Replication protein RepA from Candidatus Thorarchaeota poses a problem of mixed chemistry. The site considered here is built mostly from β-strands, where valines and isoleucines lie among acidic residues, lysines and serines. A binder, in this case a nanobody (VHH), has to compete with water for a surface that is partly greasy and partly charged.

Target sequence: MAEEKSYSRRKPSKLMRIRDLSAKITEPVRIMGIVVDSSPGSAVIQDIFDDVKKAKKIQVSVEGTLEIKHKYMLIGEVTEKKIEGGKELRLNATIAHNIDTFDIALYKEALEMEEQVTRSMIG

Starting nanobody: QVQLVESGGGMVQPGGSLRLSCAASGFTVSDHFMSWVRRAPGKGPEWVSTISSNDGYTYYADSVKGRFTISRDNAKNTLYLQMNSLKPEDTALYYCARENIGGESDDPYGHWGQGTQVTVSS

Here is the predicted structure of the unmutated complex.
Amino acid sequence: MAEEKSYSRRKPSKLMRIRDLSAKITEPVRIMGIVVDSSPGSAVIQDIFDDVKKAKKIQVSVEGTLEIKHKYMLIGEVTEKKIEGGKELRLNATIAHNIDTFDIALYKEALEMEEQVTRSMIG
Amino acid sequence: QVQLVESGGGMVQPGGSLRLSCAASGFTVSDHFMSWVRRAPGKGPEWVSTISSNDGYTYYADSVKGRFTISRDNAKNTLYLQMNSLKPEDTALYYCARENIGGESDDPYGHWGQGTQVTVSS
């Protein structure tokens, strides 16, 4: 009967910047971004945590149609697709949640502080 | 082979207008995010505007919003930048760029033209 307790303690997917994604990641990831292109079943997400002129984008498959220029948190698996002249990462999202009301600056500060603390304790 | 050729630059007085063109070959413009980026004398590249793939959503830097308009003509495979109410601060070499979506490079732009010079002075 400990199975219900271990299941309820499942950790959420790790929040990552789009620039840090890679095809080596096999577990679901969480990203936050702004919808910069949208159609039924698909969107292009710009990372919310990066400098605007360097902000990376990723194409996402998703159920339904995300609202253009709105902010979303997306959870899904990273895959790789061949294109002319290279490869592109994709996110196959199973969860998409509107986060227009989130304090994004607070999340960014918390993420950066957690990364700094983790590196100090390991190093 | 992917090629981007910018044209339409020149000298204008403050308050004037110019339309820049970017002729693309080797790919379909509407299949990609396309951007205008400028480099002023002694400065690094500055993002100006982007038009998205497919439905053509447009985005602008705050410094040009309301004055510049990005567009494309899919039949001509050409990207445009209409620049109105030009200021001396808009003086720069303007580049057309194809965005690299989902690539691992730190640079979001994978292909560039040679640029076209815009000079705004009295």
């Amino acid at each position: 009967m400990a199975e219900e307790k271990s299941y309820s303690r499942r950790k959420p997917s790790k929040l990552m910047r789009i620039r840090d994604l890679s095809a080596k990641i096999t577990e679901p990831v969480r990203i936050m971004g702004i919808v910069v292109d949208s159609s039924p079943g698909s969107a292009v997400i710009q990372d919310i945590f990066d400098d605007v002129k360097k902000a990376k984008k990723i194409q996402v498959s998703v159920e339904g149609t995300l609202e253009i220029k709105h902010k979303y948190m997306l959870i899904g698996e990273v895959t790789e697709k061949k294109i002319e002249g290279g490869k592109e990462l994709r996110l196959n999202a199973t969860i998409a949640h509107n986060i227009d009301t989130f304090d994004i600056a607070l999340y960014k500060e918390a993420l950066e502080m957690e990364e700094q603390v983790t590196r100090s304790m390991i190093g | 082979q992917v090629q981007l050729v910018e044209s339409g630059g020149g000298m204008v007085q403050p308050g004037g207008s110019l339309r820049l063109s970017c002729a693309a070959s080797g790919f379909t413009v509407s299949d990609h995010f396309m951007s205008w980026v400028r480099r002023a004398p002694g400065k690094g590249p500055e993002w100006v505007s982007t038009i998205s793939s497919n439905d053509g959503y447009t985005y602008y830097a705050d410094s040009v919003k309301g004055r510049f308009t990005i567009s494309r003509d899919n039949a001509k495979n050409t990207l445009y930048l209409q620049m109105n109410s030009l200021k001396p601060e808009d003086t720069a070499l303007y580049y057309c760029a194809r965005e690299n979506i989902g690539g691992e490079s730190d640079d979001p732009y994978g292909h560039w033209g040679q640029g076209t010079q815009v000079t705004v002075s009295s």

Residues are numbered sequentially along each chain, not by an antibody scheme. Every structure here is modelled, and every binding verdict is a prediction drawn from those models rather than a measurement. Each trial edits the baseline, meaning the best nanobody so far.

## Trial 1: I101->Y

Binder I101, in CDR3, rests against target K57 and I58. In silico, the tyrosine variant's affinity declines relative to the baseline. It has no reliable pose, so we can only suspect that the ring is too bulky here. Isoleucine stays.

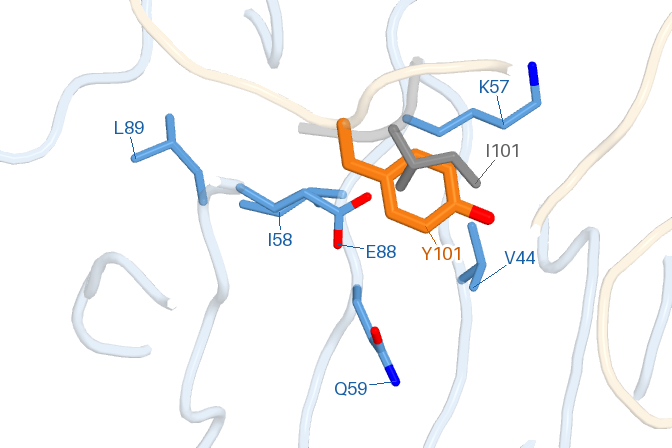
I101->Y near target V44, K57, I58 and E88, with the old side chain gray, the new one orange and target residues blue. These views use one predicted model apiece and draw its polar contacts as dashes; the text counts only contacts that most of the models share.

## Trial 2: Y59->K

Binder Y59, in CDR2, hydrogen-bonds to the backbone of target V36 and lies against V36 and K69. Introduced here, lysine is a large setback for predicted binding. Its contacts are uncertain, but it probably suffers from losing the ring and hydroxyl while bringing positive charge toward target K69.

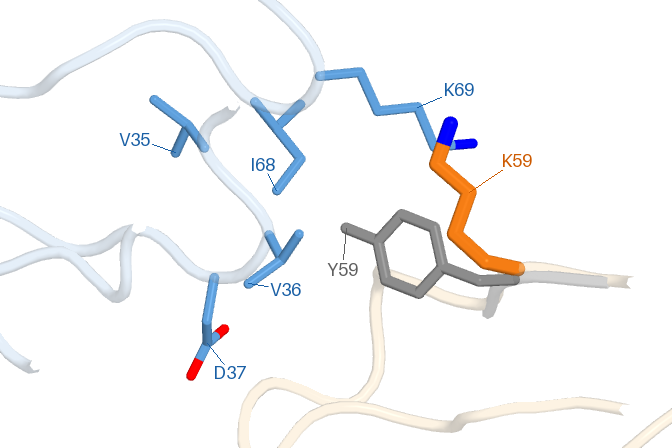
Y59->K laid onto the earlier design's pose, near target V36 and K69.

## Trial 3: G102->E

Binder G102, in CDR3, forms backbone-to-backbone hydrogen bonds with target K57 and L89. For glutamate, the computed verdict is strongly unfavorable, and no dependable pose emerges. Backbone pairing draws chains close together, so there may be little room for a side chain.

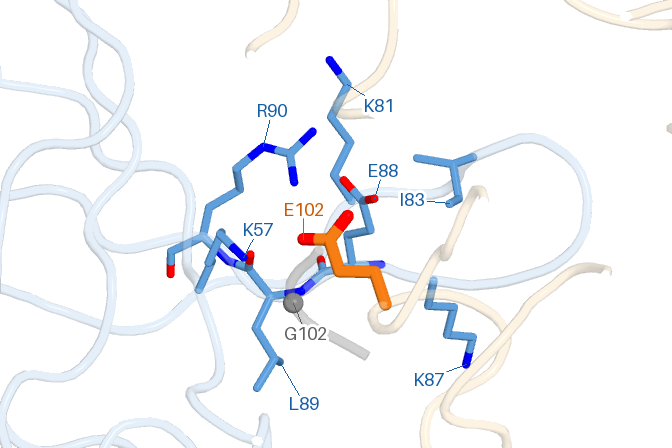
G102->E laid onto the earlier design's pose, near target K57, E88 and L89.

## Trial 4: S52->H

Binder S52, in CDR2, touches target D37 and hydrogen-bonds to it. With histidine, modelled affinity falls below the baseline's. The variant cannot be placed with confidence. Histidine can also donate a hydrogen bond, but its ring may not fit where a small hydroxyl does.

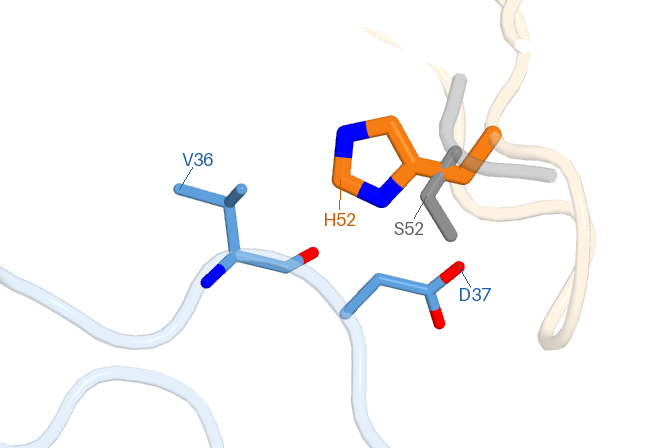
S52->H beside target V36 and D37.

## Trial 5: S52->D

The same serine, partner to target D37, now becomes aspartate. This edit is predicted to be a major setback for binding. The pose is again uncertain, but the likely problem is that a hydrogen-bond donor gives way to a carboxylate facing another carboxylate.

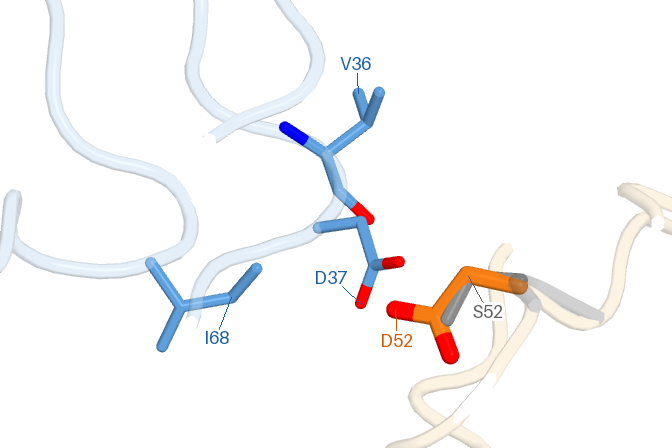
S52->D laid onto the earlier design's pose, near target V36, D37 and I68.

## Trial 6: I101->V

Valine shortens binder I101, which touches target K57 and I58, by one carbon. The predicted verdict is neutral. Valine reaches the same target residues, suggesting that the extra carbon contributes little. The baseline keeps isoleucine.

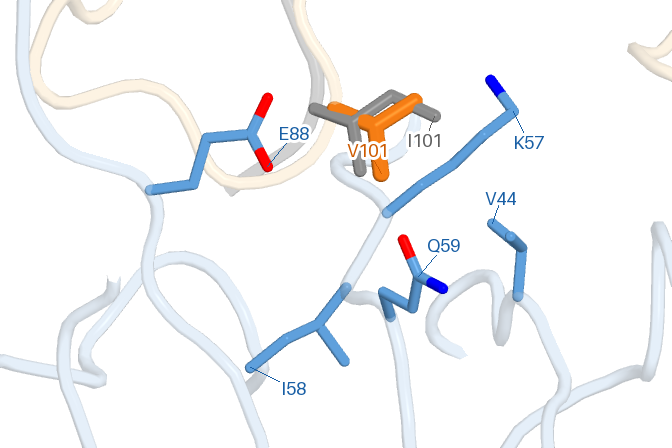
I101->V beside target K57 and I58.

## Trial 7: I101->L

Leucine keeps the size of binder I101 but moves the branch point of the side chain that meets target K57 and I58. In silico, affinity improves over the baseline.

L101 retains target K57, trades I58 for V44 and E88, and makes a backbone hydrogen bond to E88. Elsewhere, binder N54 gains a hydrogen bond to target D37. With valine neutral and tyrosine worse, shape seems to matter more than added bulk. L101 is carried forward.

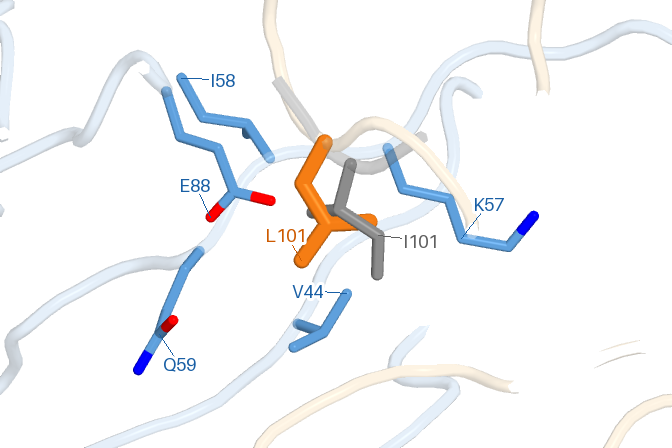
I101->L among target V44, K57, I58 and E88.

## Trial 8: F33->W

Binder F33, in CDR1, nestles against target V36, D37, V44 and K57. Tryptophan here is a large setback for predicted binding. No trustworthy pose results, though a ring with neighbors on several sides plausibly has little space to grow.

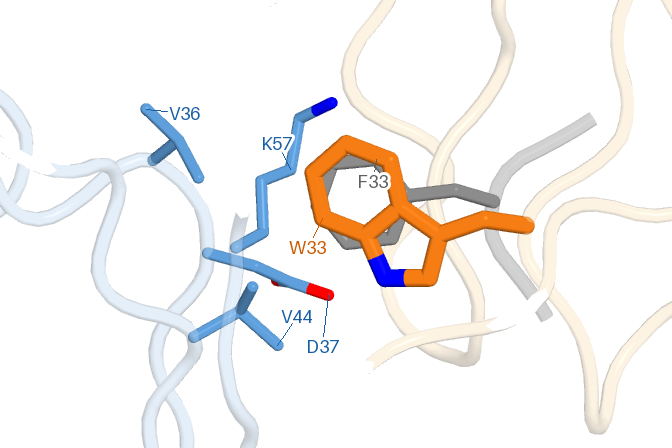
F33->W among target V36, D37, V44 and K57.

## Trial 9: S52->W

Tryptophan replaces binder S52, whose hydroxyl bonds to target D37. The computed verdict is strongly unfavorable, and the binding geometry is unresolved. Histidine, aspartate and tryptophan differ chemically, yet all lose to serine, which suggests that this position needs both small size and a donor.

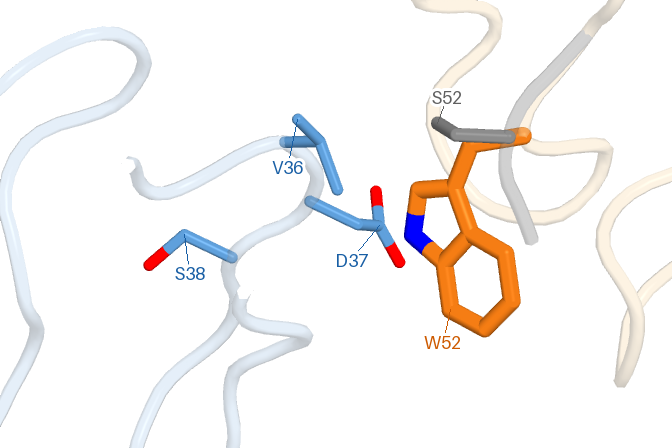
S52->W laid onto the earlier design's pose, near target V36, D37 and S38.

## Trial 10: D55->S

Binder D55, in CDR2, only grazes target D37 and S38. With serine, modelled affinity rises above the baseline's.

S55 makes a backbone hydrogen bond to target D37 and also bonds to the backbone of S38. The gain probably combines these bonds with the removal of a negative charge near an acidic residue. S55 joins L101 in the baseline.

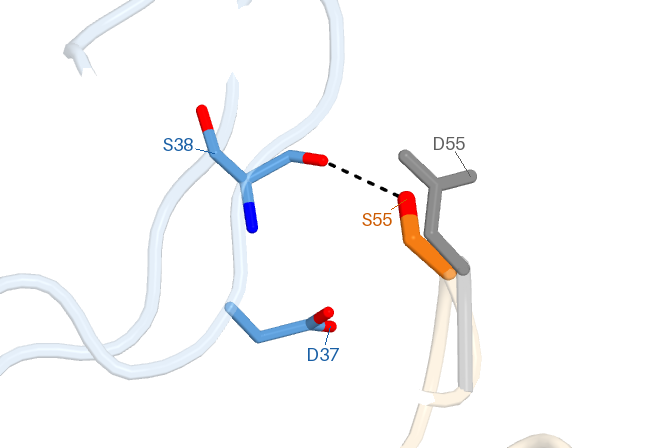
D55->S beside target D37 and S38.

## Trial 11: F27->S

Binder F27, in CDR1, leans on E84 in a target loop. Serine here is a severe setback for predicted binding.

S27 hydrogen-bonds to target E84, binder S53 gains a backbone bond to target D37, and binder Y59 gains contact with target K69. However, binder R98 loses its bond to the E84 backbone, and L101 loses both its bond and its contact with target E88. The ring may support this whole side of the interface, in a way that a new hydrogen bond cannot replace.

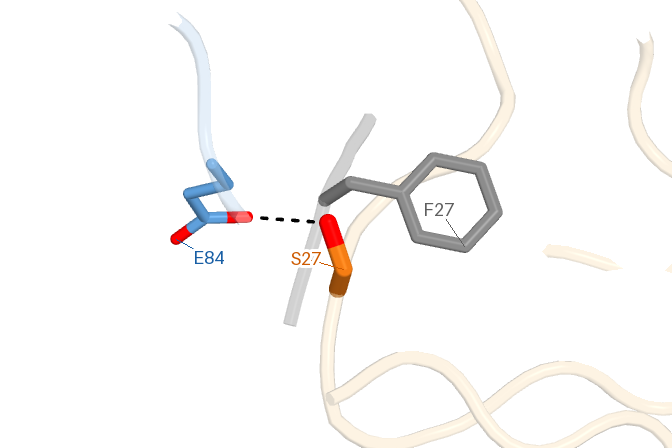
F27->S beside target E84.

## Trial 12: E104->Y

Binder E104, in CDR3, touches target S22. For tyrosine, the predicted verdict is neutral. Y104 hydrogen-bonds to target E80 and lies against E80, K87 and L89. The contacts do not explain why this richer set brings no gain, and E104 stays.

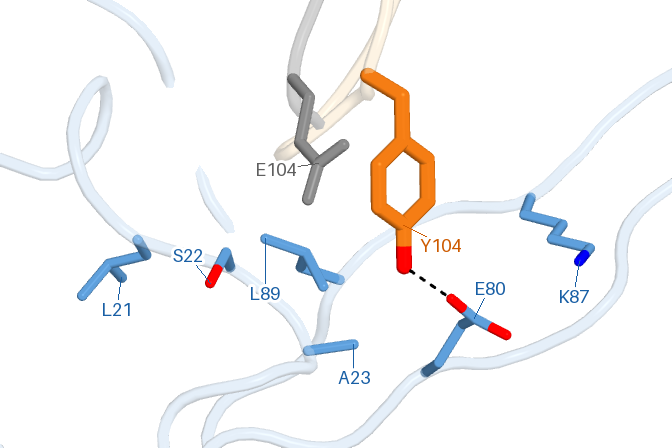
E104->Y near target S22, E80, K87 and L89.

## Trial 13: F33->W

This edit is now made on the baseline carrying S55, where binder F33 still meets target V36, D37, V44 and K57. In silico, affinity drops far below the baseline's. W33 touches the same residues, so contacts alone cannot account for the loss. The larger ring may fit only with strain.

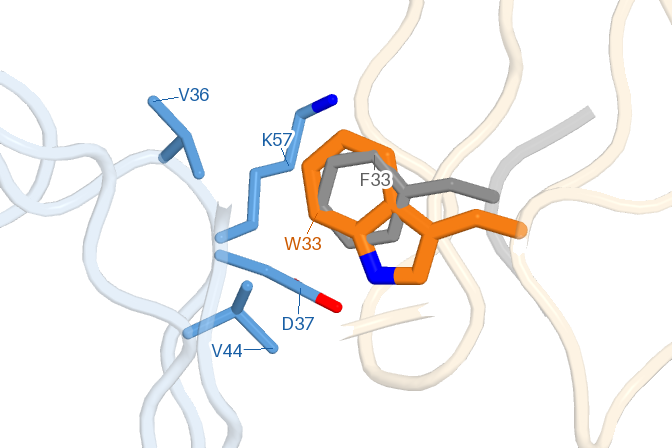
F33->W with target V36, D37, V44 and K57.

## Trial 14: S105->E

Binder S105, in CDR3, makes a backbone hydrogen bond to target K56. Glutamate is a neutral change for predicted binding. E105 keeps that bond and forms no salt bridge with the lysine. A contact made through the backbone probably depends little on the side chain, and S105 stays.

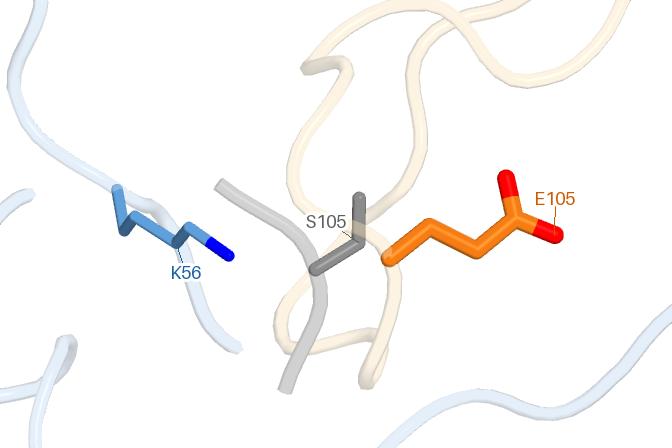
S105->E beside target K56.

## Trial 15: N54->L

Binder N54, in CDR2, makes a backbone hydrogen bond to target D37. For leucine, the computed verdict is favorable.

L54 keeps the bond and settles against target D37, S38, S42, A43 and V44. Binder S53 and S55 gain hydrogen bonds to D37, although S55 loses its bond to target S38, and binder Y57 exchanges contact with target D37 for K69. Leucine likely covers a partly nonpolar patch that asparagine leaves unused. L54 is carried forward.

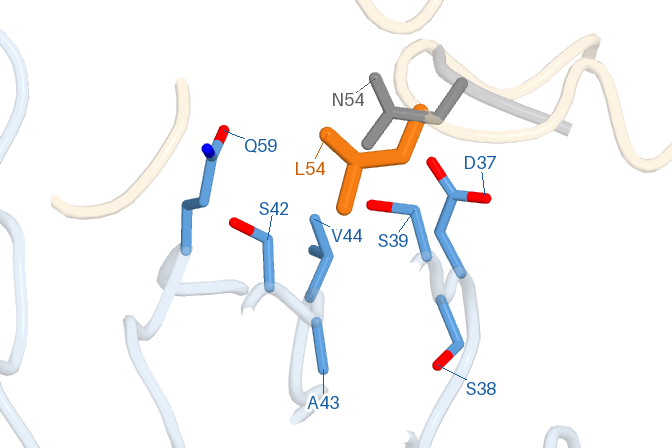
N54->L among target D37, S38, S42, A43 and V44.

## Trial 16: L54->D

Aspartate replaces binder L54, which spans target D37, S38, S42, A43 and V44. Modelled affinity declines sharply relative to the baseline.

D54 keeps the backbone bond and adds a hydrogen bond to target S39, but it gives up leucine's packing and puts negative charge near target D37. Binder E104 also ends up close to the like-charged target E80. Lost packing and repulsion probably outweigh the added bond.

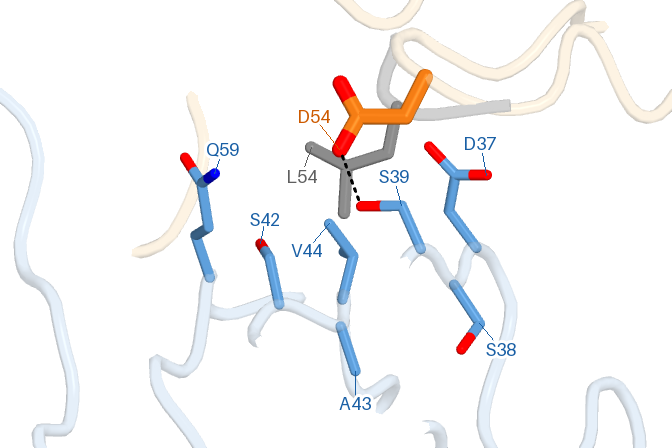
L54->D near target D37, S39 and V44.

## Trial 17: N100->Y

Binder N100, in CDR3, has no consistent contact with the target. Introduced here, tyrosine leaves predicted binding about the same. Y100 reaches target I83, but that contact apparently adds little, and the edit is not kept.

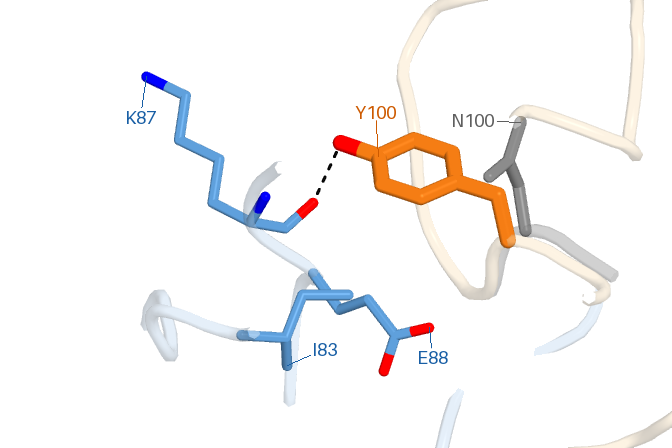
N100->Y near target I83, K87 and E88.

## The highest-ranked design

The best variant in the series comes from trial 15 and carries N54->L + D55->S + I101->L. Its predicted binding is far better than the starting nanobody's, and its interface is modelled with confidence.

Final sequence: QVQLVESGGGMVQPGGSLRLSCAASGFTVSDHFMSWVRRAPGKGPEWVSTISSLSGYTYYADSVKGRFTISRDNAKNTLYLQMNSLKPEDTALYYCARENLGGESDDPYGHWGQGTQVTVSS

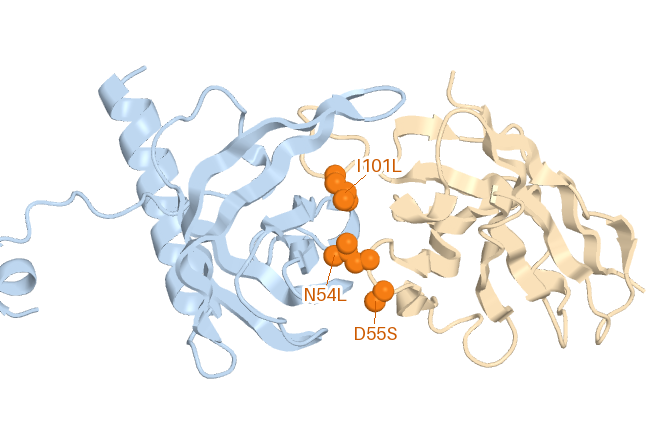
The whole final complex, with the target pale blue, the binder pale orange and the side chains that differ from the start as orange spheres.

## What this target wants

Around target D37, the predictions favor small hydrogen-bond donors at binder positions 52 and 55, with leucine at 54 covering the patch toward target A43 and V44. They favor keeping the binder's aromatic residues as they are: F33 against target V36, V44 and K57, F27 against target E84, and Y59 bonded to the target backbone at V36.

In CDR3, they favor leucine at 101 and glycine at 102, whose backbone pairs with target K57. The final model also holds that lysine in a salt bridge with binder E99, which no trial tests. The edits tried at binder positions 100, 104 and 105 make little predicted difference.

The predictions argue against acidic side chains near target D37, against larger rings at binder positions 33, 52 and 101, and against giving up a well-seated nonpolar side chain for the sake of a new hydrogen bond.